# Reshaping a minibinder for a Lentimonas protein

The surface this binder covered was built around an exposed strand, with backbone groups available for hydrogen bonding. A loop led into that strand, and neighbouring strands and helices supplied a mix of charged, polar and oily side chains. The target was an unannotated protein, or possibly one domain of it, from an unclassified Lentimonas.

Target sequence: MSPLNDLRKNMKKIITLITLFSIGLTCLASDEMEAEFEARFRTFIESGNVSMDALKEVWVYEDTPTKQFIGTQGNLEATISRGLDSLAIVEIYPMMAERIKKPMTIEGTEYVINLEPYKMLEIKYKNKIEGGSAGWSYVLGKSEDKLYMVGLKKQIKAE

Starting minibinder, 73 residues: SEELREFLQEAAEEVWEENMDLDEAAEFVLEGLKENFPEVKNMSFSFIPPNFGDPDPTDIIVRIDGEIFLLPR

Predicted complex (target, then binder):
């Protein structure tokens, strides 16, 4: 075996290792943001508290209309009382990607989501059916370098 | 499978027609899956809630052994 062939094999190994390391660093940055939200959401669930102050830790609800606010608050309270079974952050479902950014009319007022959509949050609790779980899917958005459940804001039309 | 998709579409129509809440809907759909498709091991039912729009749930998500089914209202 010639020394030159040994050098080529070592160089290929080094290049492969550098490539895998770079890919890992990129995935880690994305995974860190998601892991941070998951930890913060579990802390919120463990607090047992759905006050408006507690909700701000996981949800930018701001101008969200009352019915939608109460609905989401109630879902989170039910998750607390029944116990969180699983939490997953998954890609936005294909058929919903178009709908998420569309303005919507609620009691005569137009609203849009208040954060740039990132992914879906699936939160579930166990039910009595063996092998089954049930829950809700929410939209997560990015605010600076943190994830939150999105709320709604009134759409301001330009003149 | 085609039979599974038809079952889920029919079940979702019933959920919407009867205006079932999450517990009723999940029990109805998941029990039906267990009875009609006993080979299914893991299954889950979700509503997509109105935190991005519609005041009531707009879609059903069913996951069956990793496969996802989106069932709009």
């Amino acid at each position: 075996m010639s020394p030159l062939n040994d050098l080529r094999k070592n160089m290929k190994k080094i290049i492969t290792l550098i490539t895998l390391f770079s890919i890992g660093l990129t995935c880690l940055a994305s995974d860190e943001m998601e892991a941070e939200f998951e930890a913060r959401f579990r802390t919120f669930i463990e607090s047992g508290n759905v006050s408006m102050d507690a909700l701000k830790e996981v949800w930018v609800y701001e101008d969200t209309p009352t019915k939608q606010f109460i609905g989401t608050q109630g879902n989170l309270e039910a998750t607390i009382s029944r116990g969180l079974d699983s939490l997953a952050i998954v890609e936005i479902y294909p058929m919903m990607a178009e709908r998420i950014k569309k303005p919507m009319t609620i009691e005569g007022t137009e609203y849009v989501i208040n954060l740039e959509p990132y992914k879906m949050l699936e939160i579930k609790y166990k039910n009595k059916i063996e092998g089954g779980s049930a829950g809700w899917s929410y939209v997560l958005g990015k605010s600076e370098d943190k994830l939150y459940m999105v709320g709604l804001k009134k759409q301001i039309k330009a003149e | 499978s085609e039979e599974l998709r038809e079952f889920l579409q029919e079940a979702a129509e019933e959920v919407w027609e009867e205006n079932m809440d999450l517990d009723e809907a999940a029990e109805f759909v998941l029990e039906g899956l267990k009875e009609n498709f006993p080979e299914v091991k893991n299954m889950s039912f979700s509503f997509i809630p109105p935190n991005f729009g519609d005041p009531d749930p707009t879609d059903i998500i069913v996951r069956i052994d990793g496969e996802i089914f989106l069932l709009p209202r």

All structures and binding outcomes here were computed, and none came from an assay.

In the starting model, the binder's first strand paired with target residues Gly131 to Ser137. Its second helix lay against the target loop around Lys128 and Ile129, while its other strands covered the area around target Tyr93 and Met96. In each round, a script chose mutations and applied them to the running best.

## Round 1: p.Leu70Met

Leu70, in the binder's third strand, rested against target Met95 and Met96. It became methionine, and the predicted outcome was essentially no change, so leucine stayed. Met70 touched only target Met95, and binder Phe52 picked up target Val150. One oily side chain seemed to serve about as well as the other.

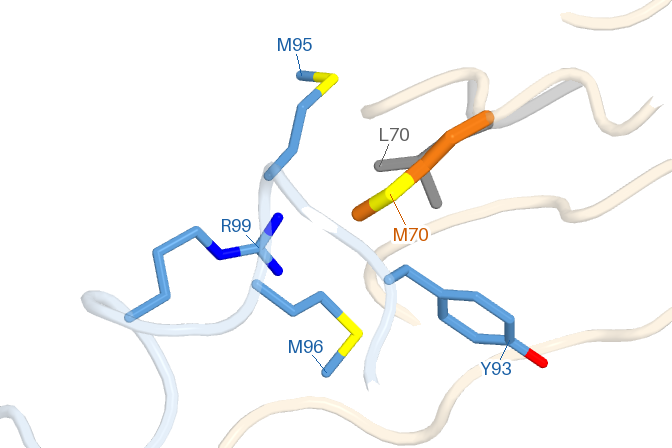
The p.Leu70Met site, with the old side chain in gray, the new one in orange and target Tyr93, Met95, Met96 and Arg99 in blue. Here and below, any dashes link polar atoms that lie close in one sampled model; the text goes by what most predictions agree on, which may be fewer bonds.

## Round 2: p.Ala26Leu and p.Arg63Pro

Ala26, in the binder's second helix, grazed target Asn127 and Ala134, while Arg63, in its second strand, formed a salt bridge with target Glu122. Together, the mutations lowered predicted affinity and were discarded.

Leu26 pressed against target Ile129 and Gly132 to Ala134, but binder Leu30 lost its earlier contacts and binder Glu27 lost its salt bridge. Pro63 made no lasting contact. Crowding by leucine could have been responsible, as could proline's poor fit to a strand.

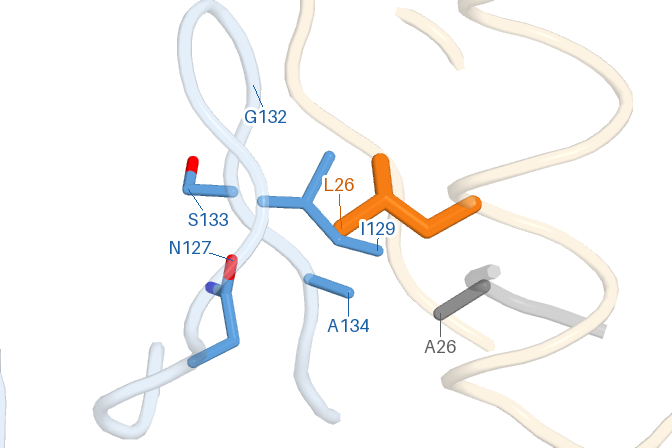
The p.Ala26Leu site beside target Asn127, Ile129, Gly132, Ser133 and Ala134.

## Round 3: p.Glu27Trp, p.Met43Asn and p.Asn51Trp

Binder Glu27 formed a salt bridge from the second helix to target Lys128. The first strand's Met43 shared backbone hydrogen bonds with target Gly131 and Ser133, and loop residue Asn51 only skimmed the target. The trio amounted to a predicted downgrade and was dropped.

Trp51 reached target Gln68, Met104, Tyr138 and Leu152, but Trp27 and Asn43 hardly made contact. The added packing apparently could not repay the lost salt bridge and strand pairing.

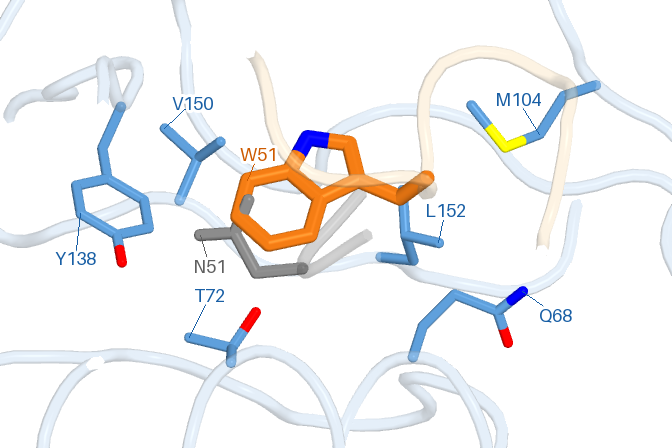
The p.Asn51Trp site near target Gln68, Met104, Tyr138 and Leu152, with the old binder overlaid on the new pose.

## Round 4: p.Asp23Ser, p.Glu27Ala and p.Phe45His

The binder's helical Asp23 and Glu27 formed salt bridges with target Arg82 and Lys128, and its Phe45 backbone paired with target Ser133 and Gly135. These mutations were predicted to leave binding far weaker, and none was kept.

The model could no longer place the binder reliably. Removing both acids while making a strand residue more polar may have undermined several anchors at once.

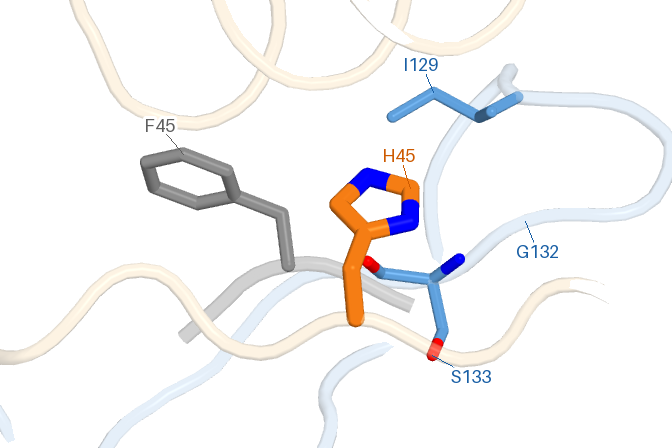
The p.Phe45His site with target Ile129, Gly132 and Ser133.

## Round 5: p.Phe45Trp

Binder Phe45, paired with the target strand, was changed on its own to tryptophan. The outcome was a decline in predicted binding, so phenylalanine stayed.

Trp45 kept the backbone bonds and touched target Ala134, but the binder lost its Glu27 salt bridge and some packing by Ser44 and Ile48. The larger ring probably disturbed the surrounding fit.

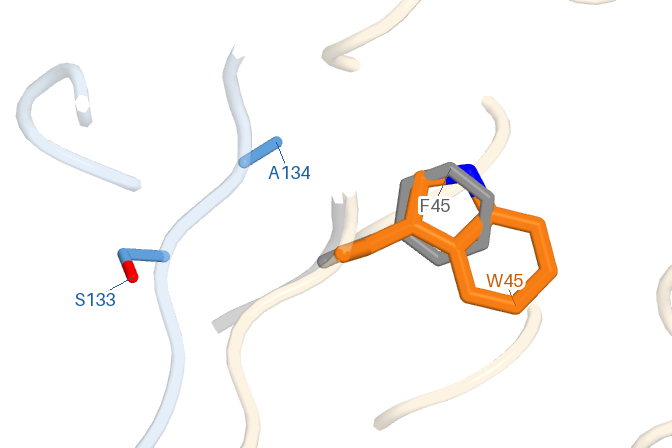
The p.Phe45Trp site beside target Ser133 and Ala134.

## Round 6: p.Leu30Arg and p.Met43Ile

Leu30, in the binder's second helix, lay on target Ile129 and Gly132, close to where binder Met43 began the strand pairing. The double mutation reduced computed affinity and was set aside.

Arg30 retained only target Ile129, Ile43 lost the backbone bond to target Gly131, and binder Glu27 again lost its salt bridge. A long, charged side chain may have fitted this loop poorly, though neither mutation was tested alone.

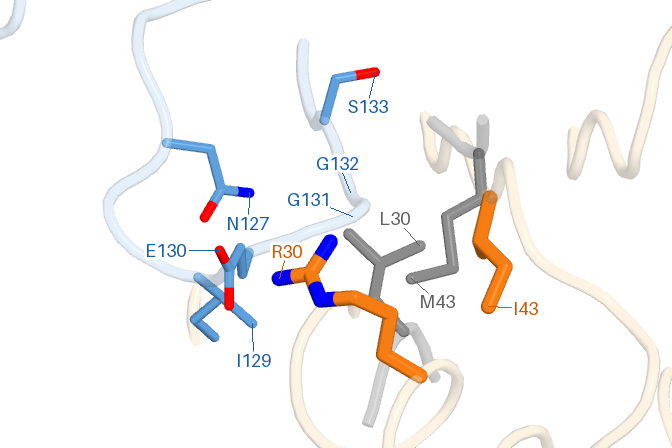
The p.Leu30Arg and p.Met43Ile sites around target Asn127 and Ile129 to Ser133.

## Round 7: p.Phe52Gly

Phe52, in the loop after the binder's first strand, leaned on target Met96 and Val139. Removing its side chain proved a predicted upgrade, and Gly52 entered the running best.

The glycine backbone formed a hydrogen bond with target Thr72. Glycine allows conformations that other residues resist, which probably let the loop settle against this target helix.

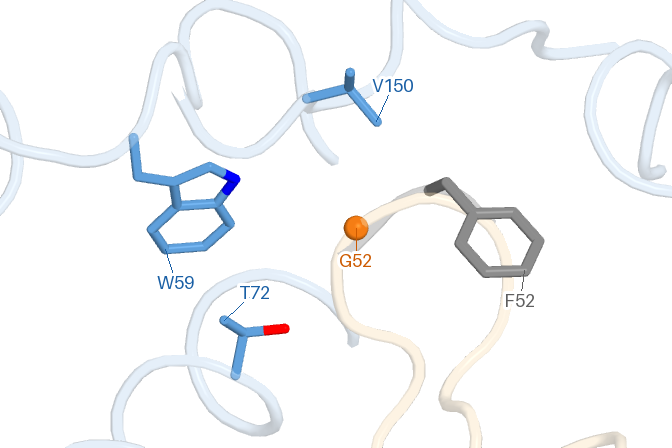
The p.Phe52Gly site with target Trp59, Thr72 and Val150, the old binder overlaid on the new pose.

## Round 8: p.Glu10Pro and p.Pro49Asp

Glu10, in the binder's first helix, had no stable contact with the target, while its loop residue Pro49 touched target Trp136. The mutations left the binder with tighter expected binding, and both were carried forward.

Asp49 hydrogen-bonded to target Thr72 and Asn75, lay against Tyr138 and paired its backbone with Ser137. Proline lacks a backbone NH, so replacing it plausibly extended the strand pairing. Binder Arg63 also gained a salt bridge with target Glu91. Pro10 remained off the interface, making Asp49 the likelier contributor, though this was not isolated.

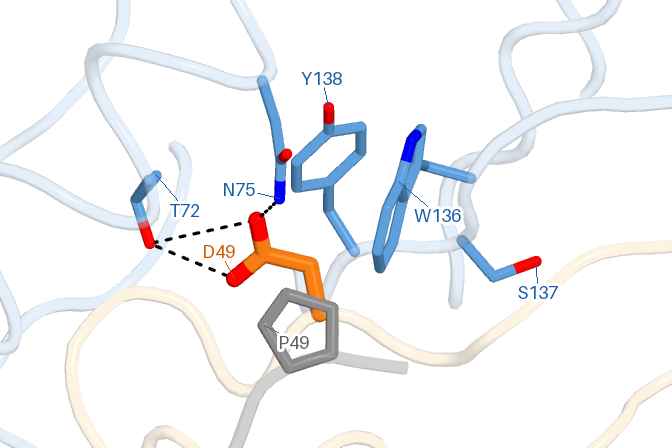
The p.Pro49Asp site among target Thr72, Asn75, Trp136, Ser137 and Tyr138.

## Round 9: p.Asp23Gln, p.Ser46Met and p.Asp49Val

Binder Asp23 paired with target Arg82, binder Ser46 hydrogen-bonded to target Glu122 and Ser137, and binder Asp49 held target Thr72 and Asn75. With all three replaced, predicted binding was about the same, and the running best stood.

Gln23 hydrogen-bonded to target Arg82, and Met46 lay along target Glu122 and Lys124. Val49 gave up the side-chain hydrogen bonds but kept the backbone bond to target Ser137. Perhaps that bond mattered most, or new packing offset the losses.

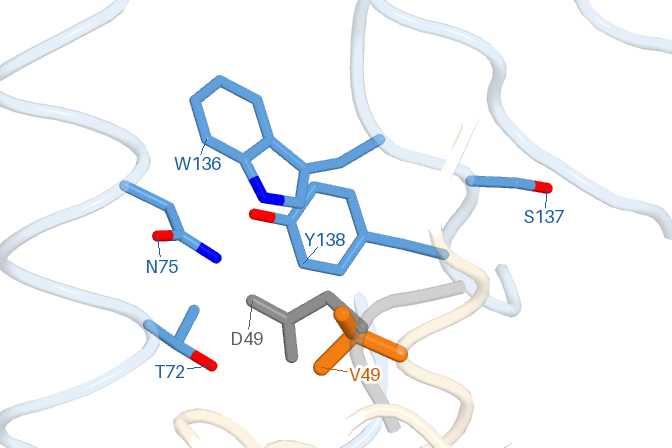
The p.Asp49Val site among target Thr72, Asn75, Ser137 and Tyr138.

## Round 10: p.Lys41Arg

The binder's loop residue Lys41 only brushed target Gly131. Arginine did not appreciably alter modelled affinity and was not adopted. It made the same glancing contact, consistent with a conservative swap at the rim.

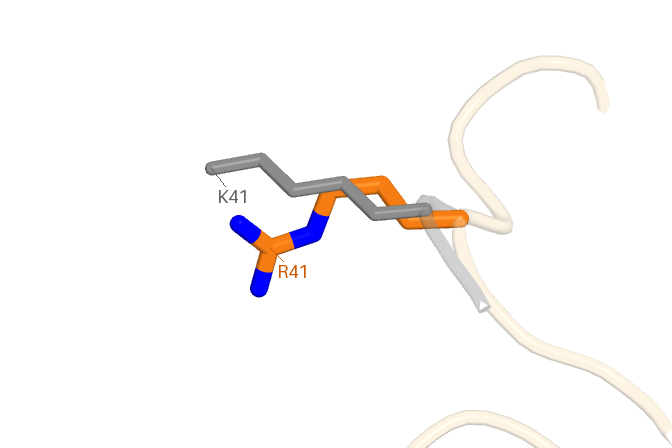
The p.Lys41Arg site, with no target residue near enough to draw.

## Round 11: p.Ile48Leu, p.Pro50Leu and p.Leu70Tyr

In the binder's loop, Ile48 touched target Met120 and Pro50 scarcely reached target Ile100. Binder Leu70 sat on target Met96. This set was an upgrade to predicted binding, and all three mutations joined the running best.

Leu50 nestled among target Ile100, Met104, Ile113 and Val139. Leu48 met target Ser137, and Tyr70 spanned target Met96 and Arg99. Covering the oily patch with Leu50 was an attractive explanation, but the credit belonged to the group.

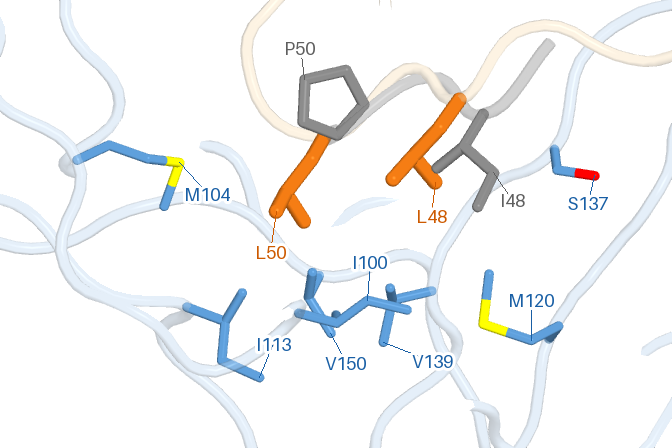
The p.Pro50Leu and p.Ile48Leu sites with target Ile100, Met104, Ile113, Met120, Ser137 and Val139.

## Round 12: p.Asp49Met and p.Ile61Val

Binder Asp49 still bonded to target Thr72 and Asn75, and Ile61, in the binder's second strand, covered target Tyr93 and Met96. The pair left modelled binding much looser and was rejected.

Met49 preserved the backbone pairing but lost the side-chain hydrogen bonds, and Val61 fell short of its former partners. Since valine at binder position 49 had been tolerated in round 9, the missing bonds alone seemed insufficient explanation. Methionine's length or the lost Ile61 packing may have contributed.

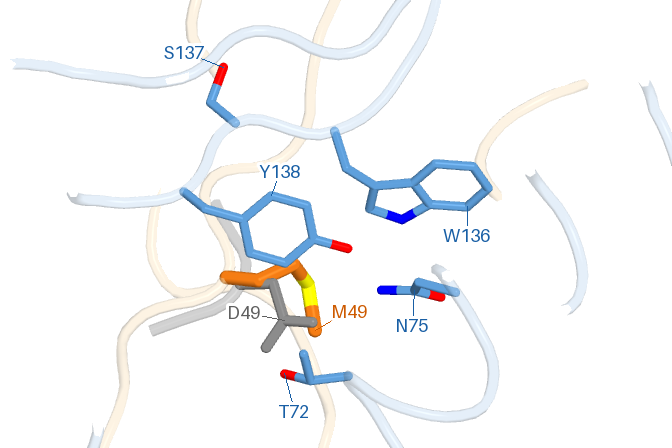
The p.Asp49Met site among target Thr72, Asn75, Trp136, Ser137 and Tyr138.

## Round 13: p.Leu50Ile and p.Ile61Ala

Binder Leu50 occupied the oily patch, and binder Ile61 lay over target Tyr93 and Met96. Changing both brought a decline in predicted binding, so neither mutation was retained.

Ile50 gained target Arg99 but lost Met104 and Ile113, while Ala61 hardly reached target Met96. Both sites probably depended on shape and reach as well as hydrophobicity.

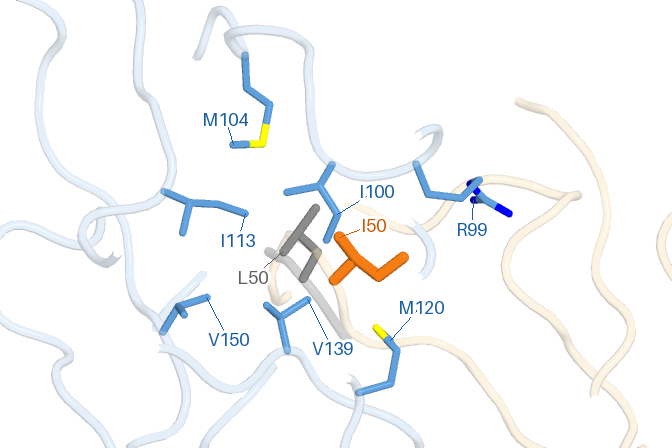
The p.Leu50Ile site with target Arg99, Ile100, Met104, Ile113 and Val139.

## Round 14: p.Glu31Gln and p.Arg63Tyr

The binder's helical Glu31 touched target Ile129. Its Arg63 formed salt bridges with target Glu91 and Glu122, despite the like charge of target Lys124 nearby. These mutations decreased expected affinity and were dropped.

Gln31 kept its contact, whereas Tyr63 hydrogen-bonded to target Glu122 without replacing the salt bridges. Losing the positive charge beside these acids was the likelier cost.

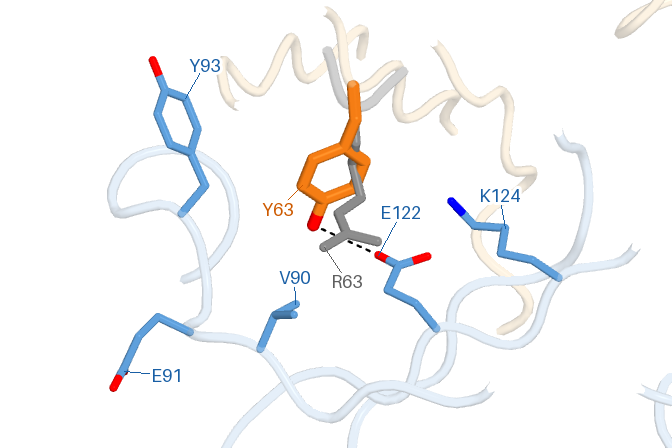
The p.Arg63Tyr site near target Glu91, Tyr93, Glu122 and Lys124.

## Round 15: p.Asn42Thr, p.Met43Ile and p.Pro72Ser

Binder Asn42 skimmed target Gly131, beside the strand-pairing Met43. Near the binder's end, Pro72 rested on target Arg99. The combination counted as a computed downgrade and was not kept.

Thr42 stayed peripheral and Ile43 retained the backbone bonds, but Ser72 lost its hold and binder Ile68 left target Pro94. Reduced packing may explain the decline, though a cost from Ile43 could not be excluded.

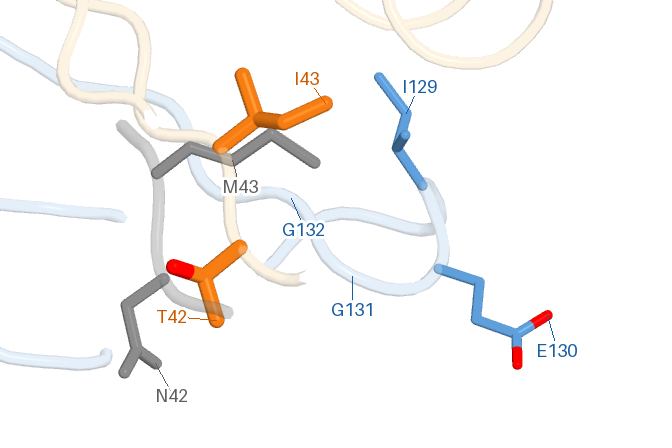
The p.Met43Ile and p.Asn42Thr sites beside target Ile129 to Gly132.

## Round 16: p.Glu27Phe

Binder Glu27 lay against target Lys128 and paired with its charge. Phenylalanine was predicted to leave the binder holding less tightly, so glutamate stayed.

Phe27 touched target Ile129 instead. This single mutation gave the clearest sign that the salt bridge was worth more than an oily contact here.

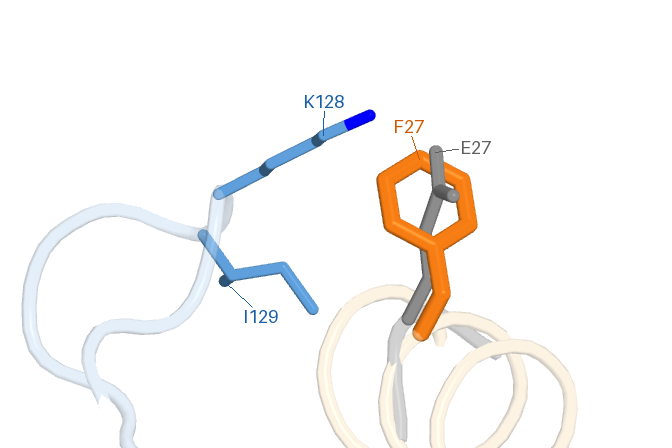
The p.Glu27Phe site beside target Lys128 and Ile129.

## Round 17: p.Met43Gln, p.Phe45Asp and p.Thr58Tyr

Binder Met43 and Phe45 paired with the target backbone, while its loop residue Thr58 grazed target Trp136. All three were changed, predicted binding declined, and the running best stood.

The binder shifted. Tyr58 reached target Lys67 and Gly71, but Gln43 and Asp45 lost the strand pairing, and binder Glu27 lost its salt bridge. The original hydrophobic side chains had probably helped position the backbone.

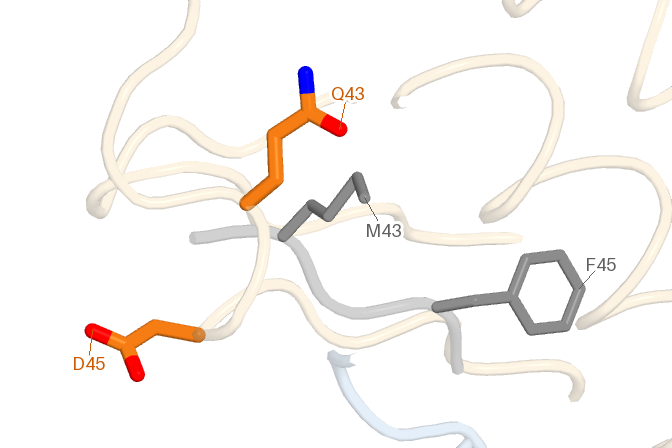
The p.Met43Gln and p.Phe45Asp sites, with the old binder overlaid on the new pose and no target residue near enough to draw.

## The final design

The overall best emerged in round 11 and carried p.Glu10Pro, p.Ile48Leu, p.Pro49Asp, p.Pro50Leu, p.Phe52Gly and p.Leu70Tyr. Its predicted binding was far better than the starting design's, and its interface was modelled with confidence.

Final sequence: SEELREFLQPAAEEVWEENMDLDEAAEFVLEGLKENFPEVKNMSFSFLDLNGGDPDPTDIIVRIDGEIFYLPR

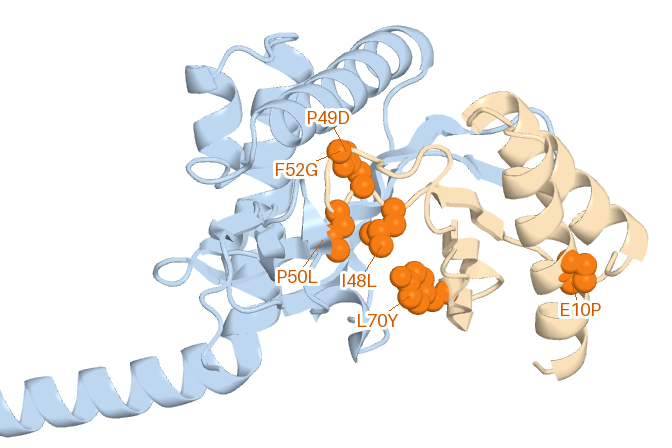
The final complex, with the target in pale blue, the binder in pale orange and side chains that differ from the start as orange spheres.

## What this target wants from a binder

The predictions favored a binder strand paired with target Gly131 to Ser137, with methionine at binder position 43 and phenylalanine at 45. In the following loop, they favored a backbone NH at 49, with aspartate adding polar contacts, leucine at 50 for the oily patch, and glycine at 52. Of the gains, only the glycine's was isolated.

Around that core, the preferred binder had an acid at 27 facing target Lys128, arginine at 63 facing target Glu91 and Glu122, and aspartate or perhaps glutamine at 23 facing target Arg82. Binder Leu30, Ile61, Tyr70 and Pro72 supplied packing.

The predictions argued against an aromatic residue at binder position 27 or a larger ring at 45. With less certainty, because these mutations came in groups, they also disfavored polar residues at 43 and 45, extra bulk at 26, charge at 30, methionine at 49, smaller side chains at 61 and loss of the charge at 63.